Interviewer: The target is thioredoxin peroxidase: MSHTAPDFKAQAVLDQEFVEVSLSKYRGKYVVLFFYPLDFTFVCPTEITAFSDRYKEFADMNTEVLGVSVDSQFSHLAWIQTDRKEGGLGDLAYPLVADLKKEISQAYGVLSPEGIALRGLYIIDKEGVIQASHASSPQ

The starting nanobody, numbered sequentially along its chain, is: QVQLVESGGGLVQAGGSLRLSCAASGSISSNKAMGWYRQAPGKQRELVAAITGRGSTAYADSVKGRFTLSRDNAKNTVYLQMNSLKPEDTAVYYCNVKSHTEYWGQGTQVTVSS

Backbone model:
Amino acid sequence: MSHTAPDFKAQAVLDQEFVEVSLSKYRGKYVVLFFYPLDFTFVCPTEITAFSDRYKEFADMNTEVLGVSVDSQFSHLAWIQTDRKEGGLGDLAYPLVADLKKEISQAYGVLSPEGIALRGLYIIDKEGVIQASHASSPQ
Amino acid sequence: QVQLVESGGGLVQAGGSLRLSCAASGSISSNKAMGWYRQAPGKQRELVAAITGRGSTAYADSVKGRFTLSRDNAKNTVYLQMNSLKPEDTAVYYCNVKSHTEYWGQGTQVTVSS
Repeated sequence: MSHTAPDFKAQAVLDQEFVEVSLSKYRGKYVVLFFYPLDFTFVCPTEITAFSDRYKEFADMNTEVLGVSVDSQFSHLAWIQTDRKEGGLGDLAYPLVADLKKEISQAYGVLSPEGIALRGLYIIDKEGVIQASHASSPQ
Repeated sequence: QVQLVESGGGLVQAGGSLRLSCAASGSISSNKAMGWYRQAPGKQRELVAAITGRGSTAYADSVKGRFTLSRDNAKNTVYLQMNSLKPEDTAVYYCNVKSHTEYWGQGTQVTVSS
């Protein structure tokens, strides 16, 4: 029961810089794509930082990680530039994607009625096919 | 504590140019990202442009190609060069720094007459 992952092109933050990412640029690699509600909240910072702390394990498995929320890339960078002791993320080893228009969250079925992403995680293979997923329903 | 002071706003004819400045003072690292928002009457405040500590920039689609954001880290100042101004660019422009506490400037009015 495999589905082609919805493609997207969006602004993101990587290495303290604004970059553009697309899902299709990661063909040939596995992608862990995860969604979280909002920057600067206590909802799921632990998972975000754990992906970064263990990023070498993903890279050794030819796997990229992408985090997505509806916040702007400016917000993402500010959160990354805030120390973990002050409620920030610290520097991350992988991109945070700005789904400012909410089109990515909507395409993956994780956009809530309040206009934020519910938590979700998708394992996408080298051909862009979803191999595993776990996501909260907006309903 | 951080203070942000905007300057450079004013009245300009359509097609003209303005350069906004935002000087940051207080305890701010030179690597902090800084941004400009604007708010037109009856509209929500919108992100216009943001710049990283190393000078990477992002722009709203409505201003891309016309506005250029740059920074002088020695002065903790960012500059928004606004070219080819249109009446729809009329707004109060606000400088912003996001950290654990959000900091805003007082705003500077830009008015573009037709």

Designer: All structures and outcomes here are computational predictions, and none has been measured.

Interviewer: Take binder substitutions N31L+A33H in CDR1. Both original residues make backbone hydrogen bonds to target Q81, and A33 rests against target F74 and L77.

Designer: The modelled interface deteriorates sharply, and no reliable pose emerges. Histidine may crowd alanine's snug site, though either substitution could be responsible.

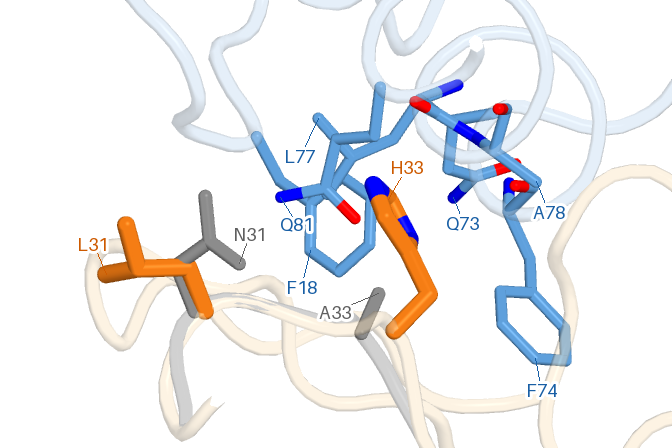
N31L+A33H overlaid on the earlier pose near target F74, L77 and Q81, with old side chains gray, new ones orange and target residues blue. These views use one predicted model apiece and draw its polar contacts as dashes; a bond that most other predictions lack is treated as absent in the text.

Interviewer: K32F+A33Y changes that alanine again, along with a lysine hydrogen-bonded to target Q81's backbone.

Designer: It ranks lower, with uncertain placement. Phenylalanine cannot donate lysine's side-chain hydrogen bond, and tyrosine may need too much room.

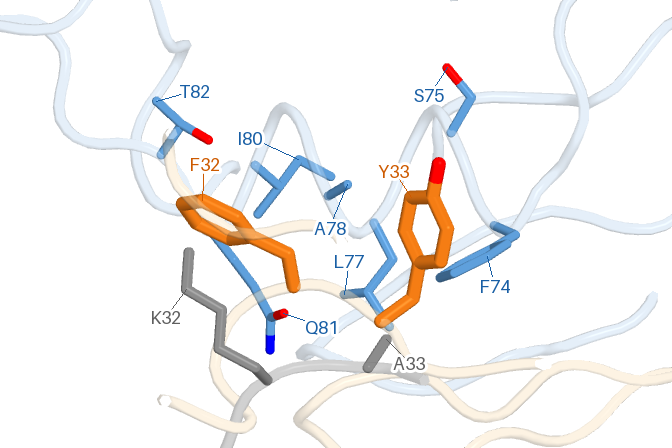
K32F+A33Y overlaid on the earlier pose near target F74, L77 and Q81.

Interviewer: And G35W+A58P? G35 grazes target F74, while A58 in CDR2 sits against target F18 and Q73.

Designer: That underperforms in silico and docks unreliably. Tryptophan's bulk or proline's backbone constraint could distort the binding face.

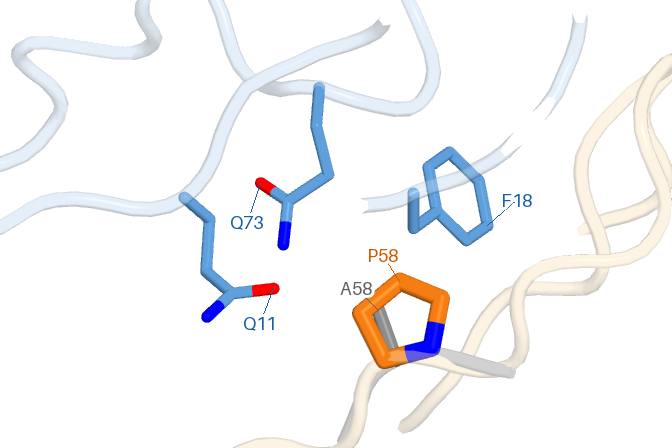
A58P overlaid on the earlier pose near target Q11, F18 and Q73.

Interviewer: In T57D+S99H, the threonine skims target F18, and the CDR3 serine skims target F40 and T82.

Designer: The mutant is inferior by the score. Its pose is uncertain, and those faint original contacts offer little explanation.

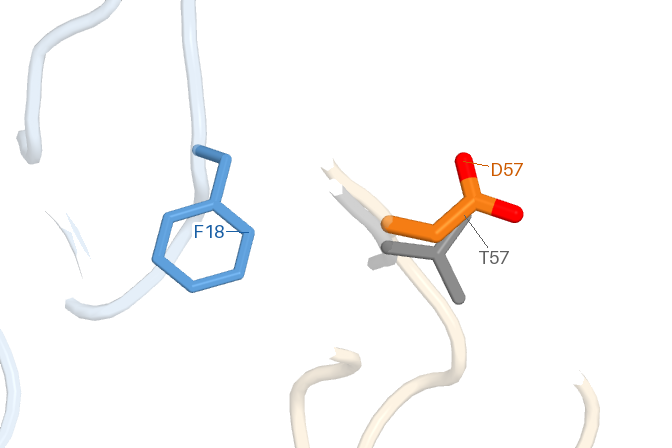
T57D beside target F18.

Interviewer: What about T52S+N96V? T52 hydrogen-bonds to target E17 and leans on it, F18 and L77; N96 only brushes target F74.

Designer: The modelled interface improves, making this the incumbent. S52 keeps only light contacts, while V96 settles against target F74. A nonpolar neighbour plausibly suits that ring, but the two substitutions' effects aren't separated.

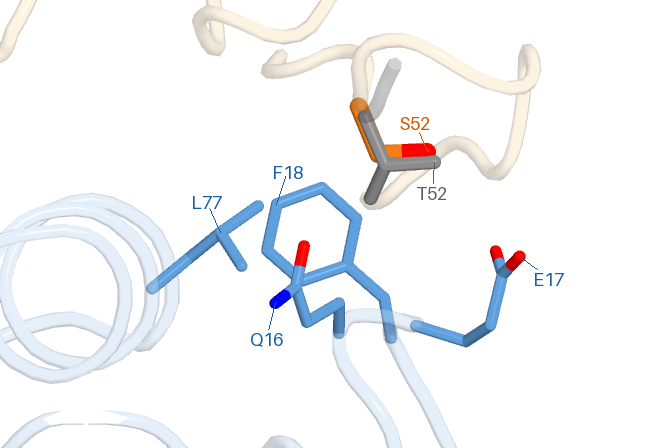
T52S beside target Q16, E17, F18 and L77.

Interviewer: N31G+S99Y replaces the asparagine whose backbone bonds to target Q81 and the serine grazing target F40, A78 and T82.

Designer: It ranks below the incumbent. G31 retains the backbone bond and binder H100 gains contact with target E86, but Y99 finds no consistent partner. These contacts don't explain the decline.

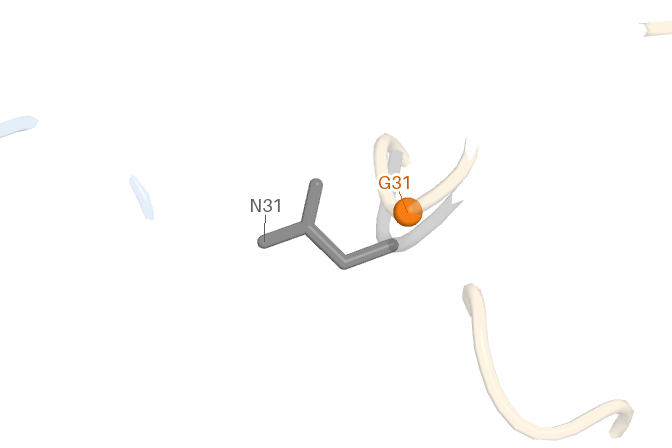
N31G, with no target residue near enough to draw.

Interviewer: How about N31G+K32R? N31 has that same backbone bond, and K32 now just brushes target Q81.

Designer: This is predicted to be advantageous and becomes the incumbent. G31 keeps its bond, R32 lies against target Q81 and hydrogen-bonds to the backbones of target A78 and Q81, and binder A33 regains its backbone bond to Q81. Arginine's several donors probably suit the helix's carbonyls, although glycine may also contribute.

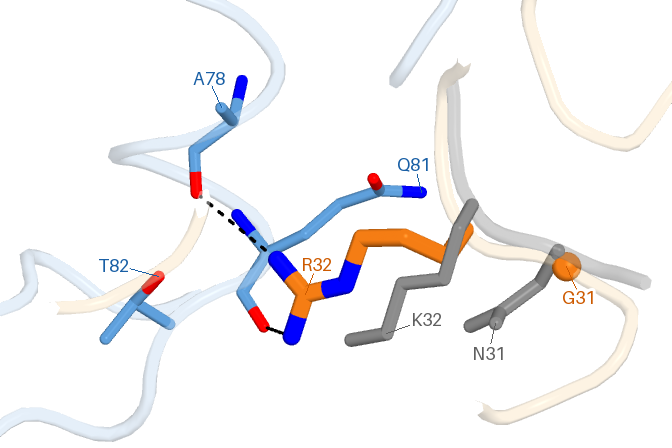
N31G+K32R with target A78, Q81 and T82.

Interviewer: Consider I51F+S52Y. I51 grazes target F18, and in this incumbent S52 hydrogen-bonds to target E17.

Designer: It ranks far lower, without a dependable pose. Two added rings may overcrowd CDR2.

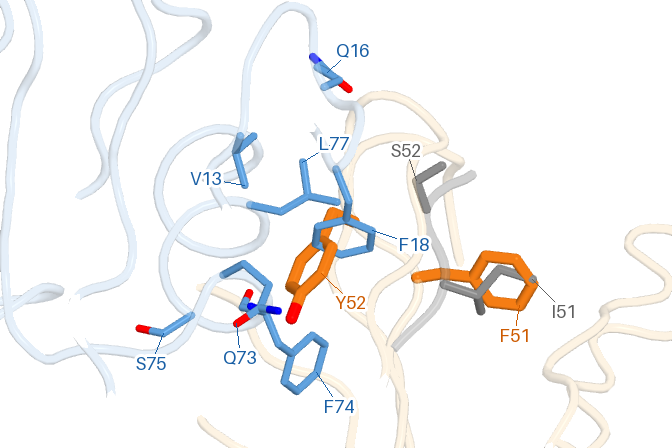
I51F+S52Y overlaid on the earlier pose near target Q16, F18 and L77.

Interviewer: And S56I+T57I? S56 nestles against target E17, hydrogen-bonding to it and to target F18's backbone; T57 skims F18.

Designer: The prediction is severely damaging, and placement becomes uncertain. Isoleucine lacks the hydroxyl that likely anchors position 56 to this strand.

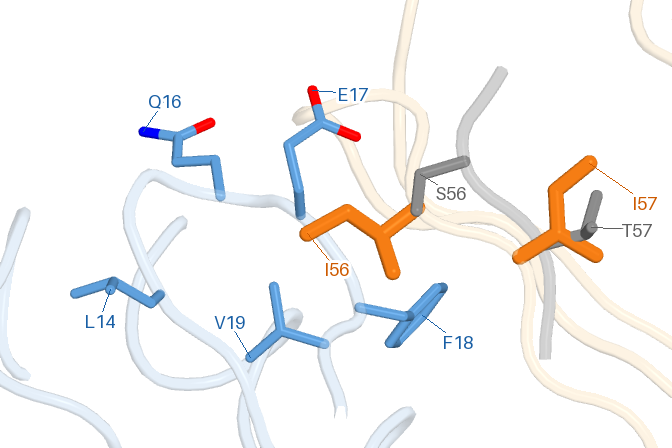
S56I+T57I overlaid on the earlier pose near target E17, F18 and V19.

Interviewer: G31E+G35R changes two glycines, one backbone-bonded to target Q81, the other grazing target F74.

Designer: It underperforms badly, with no trustworthy pose. A long, charged side chain at 35 may fit poorly beside the hydrophobic ring.

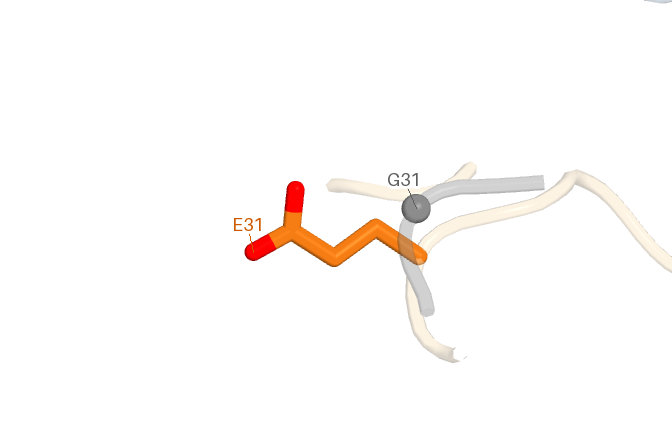
G31E overlaid on the earlier pose, with no target residue near enough to draw.

Interviewer: What does A58Y do alone, where alanine meets target F18 and Q73?

Designer: The modelled interface deteriorates greatly. Tyrosine keeps both neighbours and also reaches target Q11, so extra contact is no guarantee of progress. Its bulk probably disturbs a close fit.

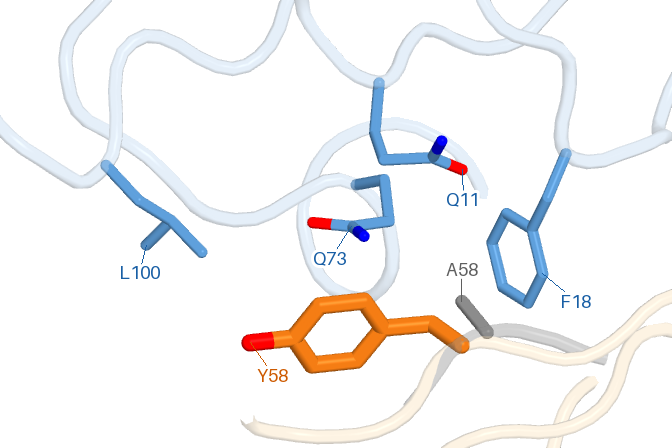
A58Y among target Q11, F18, Q73 and L100.

Interviewer: I51L swaps an isoleucine that only skims target F18 for its isomer.

Designer: It is far inferior by the score, and its pose is unreliable. The contacts don't explain that; isoleucine's branching may support CDR2's shape.

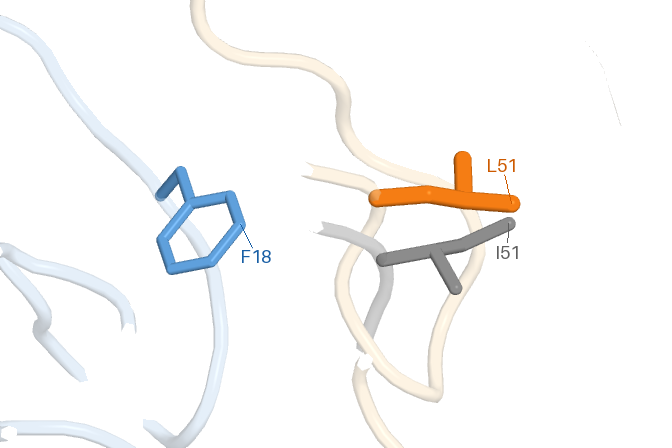
I51L beside target F18.

Interviewer: Then G31L+R54Y? G31 bonds to target Q81; R54 lies against target E17, forms a salt bridge with it and hydrogen-bonds to target D15's backbone.

Designer: The mutant falls far behind the incumbent. L31 preserves the backbone bond, but Y54 only rests on target Q16. Losing the positive charge beside an acidic patch is the likelier cause.

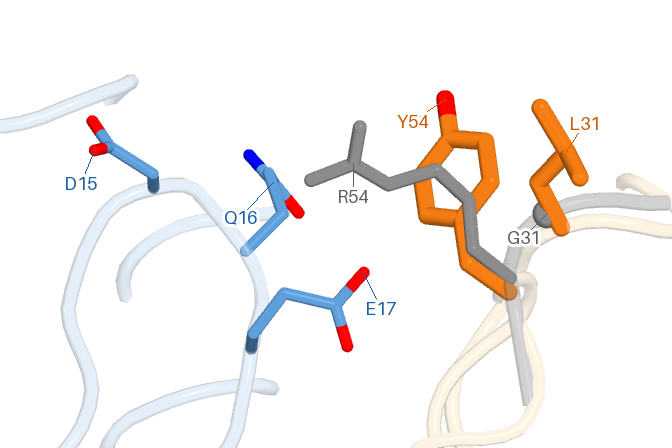
G31L+R54Y with target D15, Q16 and E17.

Interviewer: R32K+G35D changes the arginine bonded to target A78 and Q81, and the glycine near target F74.

Designer: It ranks much lower and has no convincing pose. Lysine supported a pose in earlier designs, so I suspect the aspartate, a charge placed beside a nonpolar surface.

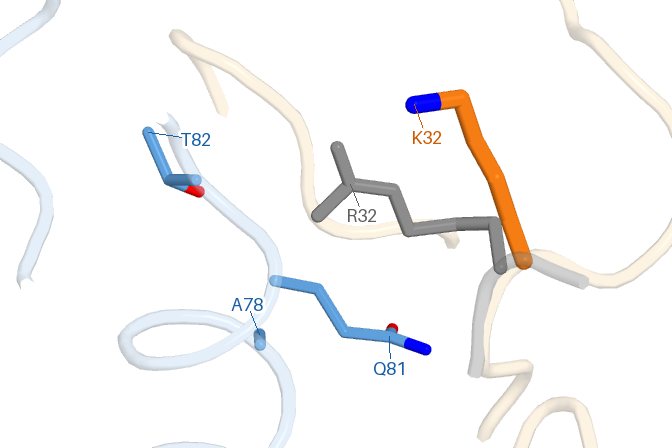
R32K overlaid on the earlier pose near target A78, Q81 and T82.

Interviewer: What of G31T+S56F, given G31's bond to target Q81 and S56's bonds to target E17 and F18?

Designer: It underperforms by a wide margin. T31 keeps the backbone bond, whereas F56 merely grazes those two strand residues. The lost hydrogen bonds probably matter most.

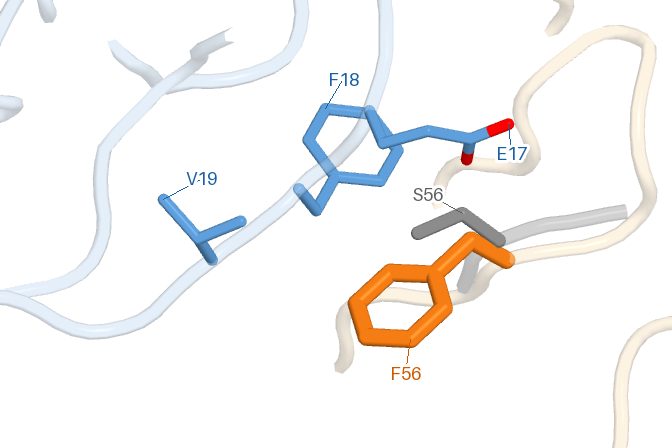
S56F beside target E17, F18 and V19.

Interviewer: S52A+S56Y replaces both serines that hydrogen-bond to target E17.

Designer: That is predicted to be very damaging, leaving placement uncertain. Alanine has no hydroxyl, and tyrosine's probably sits too far out to stand in for serine's.

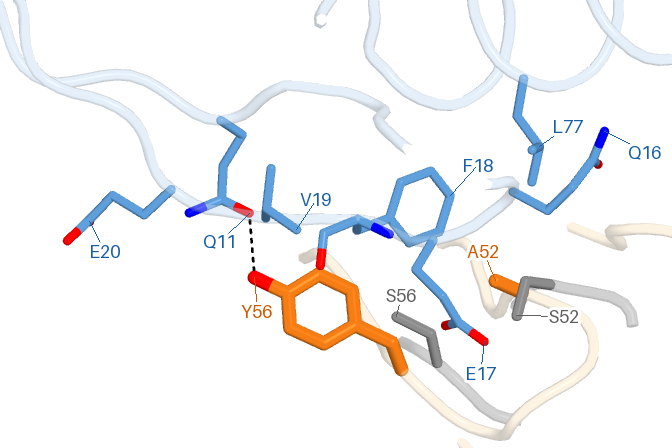
S52A+S56Y overlaid on the earlier pose near target E17, F18 and V19.

Interviewer: And S99Y alone? Here the serine lightly touches target F40 and T82.

Designer: It outperforms the incumbent in silico and replaces it. Y99 itself only grazes target F40, but binder R32 gains a hydrogen bond to target T82, and binder K98 gains contact with target F40 and S75, while binder S52 loses its bond to E17. The benefit therefore looks indirect. This mutant differs from the lower-ranking N31G+S99Y only by R32, so context appears to matter.

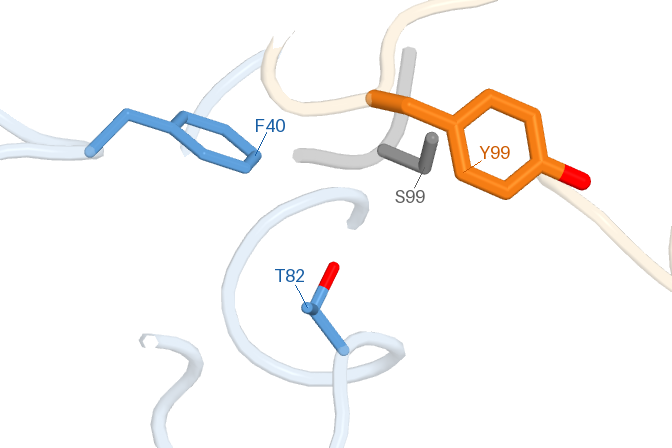
S99Y beside target F40 and T82.

Interviewer: Y99W enlarges that ring, which only brushes target F40. What follows?

Designer: The modelled interface deteriorates steeply. W99 skims target F40 and T82, while binder R32 loses its bonds to target A78 and T82, and binder K98 leaves F40. The larger ring may displace its neighbours.

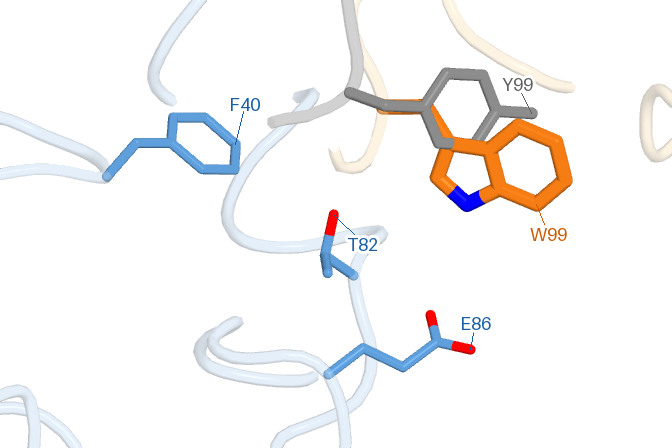
Y99W beside target F40, T82 and E86.

Interviewer: Which design comes out best overall?

Designer: The one carrying N31G+K32R+T52S+N96V+S99Y, which ranks far above the start and has a confidently predicted interface: QVQLVESGGGLVQAGGSLRLSCAASGSISSGRAMGWYRQAPGKQRELVAAISGRGSTAYADSVKGRFTLSRDNAKNTVYLQMNSLKPEDTAVYYCVVKYHTEYWGQGTQVTVSS

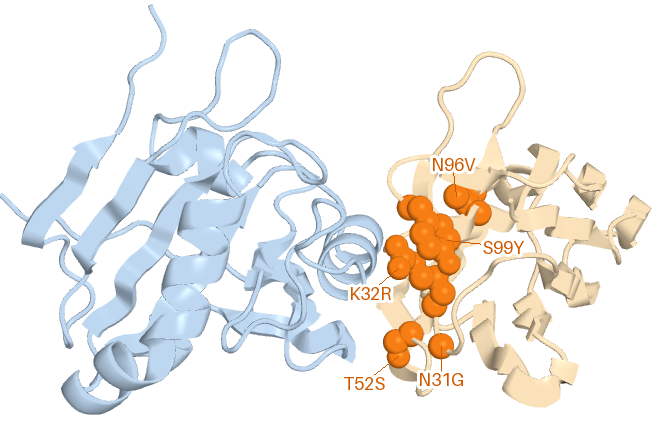
The final complex, with the target pale blue, the binder pale orange and side chains changed from the start as orange spheres.

Interviewer: So what does this target want from a binder?

Designer: The predictions favor a close, largely nonpolar fit around target F74, supplied by binder A33, Y37, L47, A50, V96 and K98, with A50 and a small A58 against target F18.

Polar contacts flank that core. Binder R32 donates hydrogen bonds to target A78, Q81 and T82, while the backbones of binder G31 and A33 hold Q81. Target E17 is best served by a positive R54 and a short hydroxyl side chain at 56, and binder D61 pairs with target K101. Binder K98 and H100 cover target F40, with tyrosine favored at 99 when R32 is present.

The predictions disfavor tyrosine at 58, leucine at 51 and tryptophan at 99, each shown alone. Paired substitutions also suggest avoiding rings at 33, bulk or charge at 35, bulk at 52 or 56, and losing the charge at 54.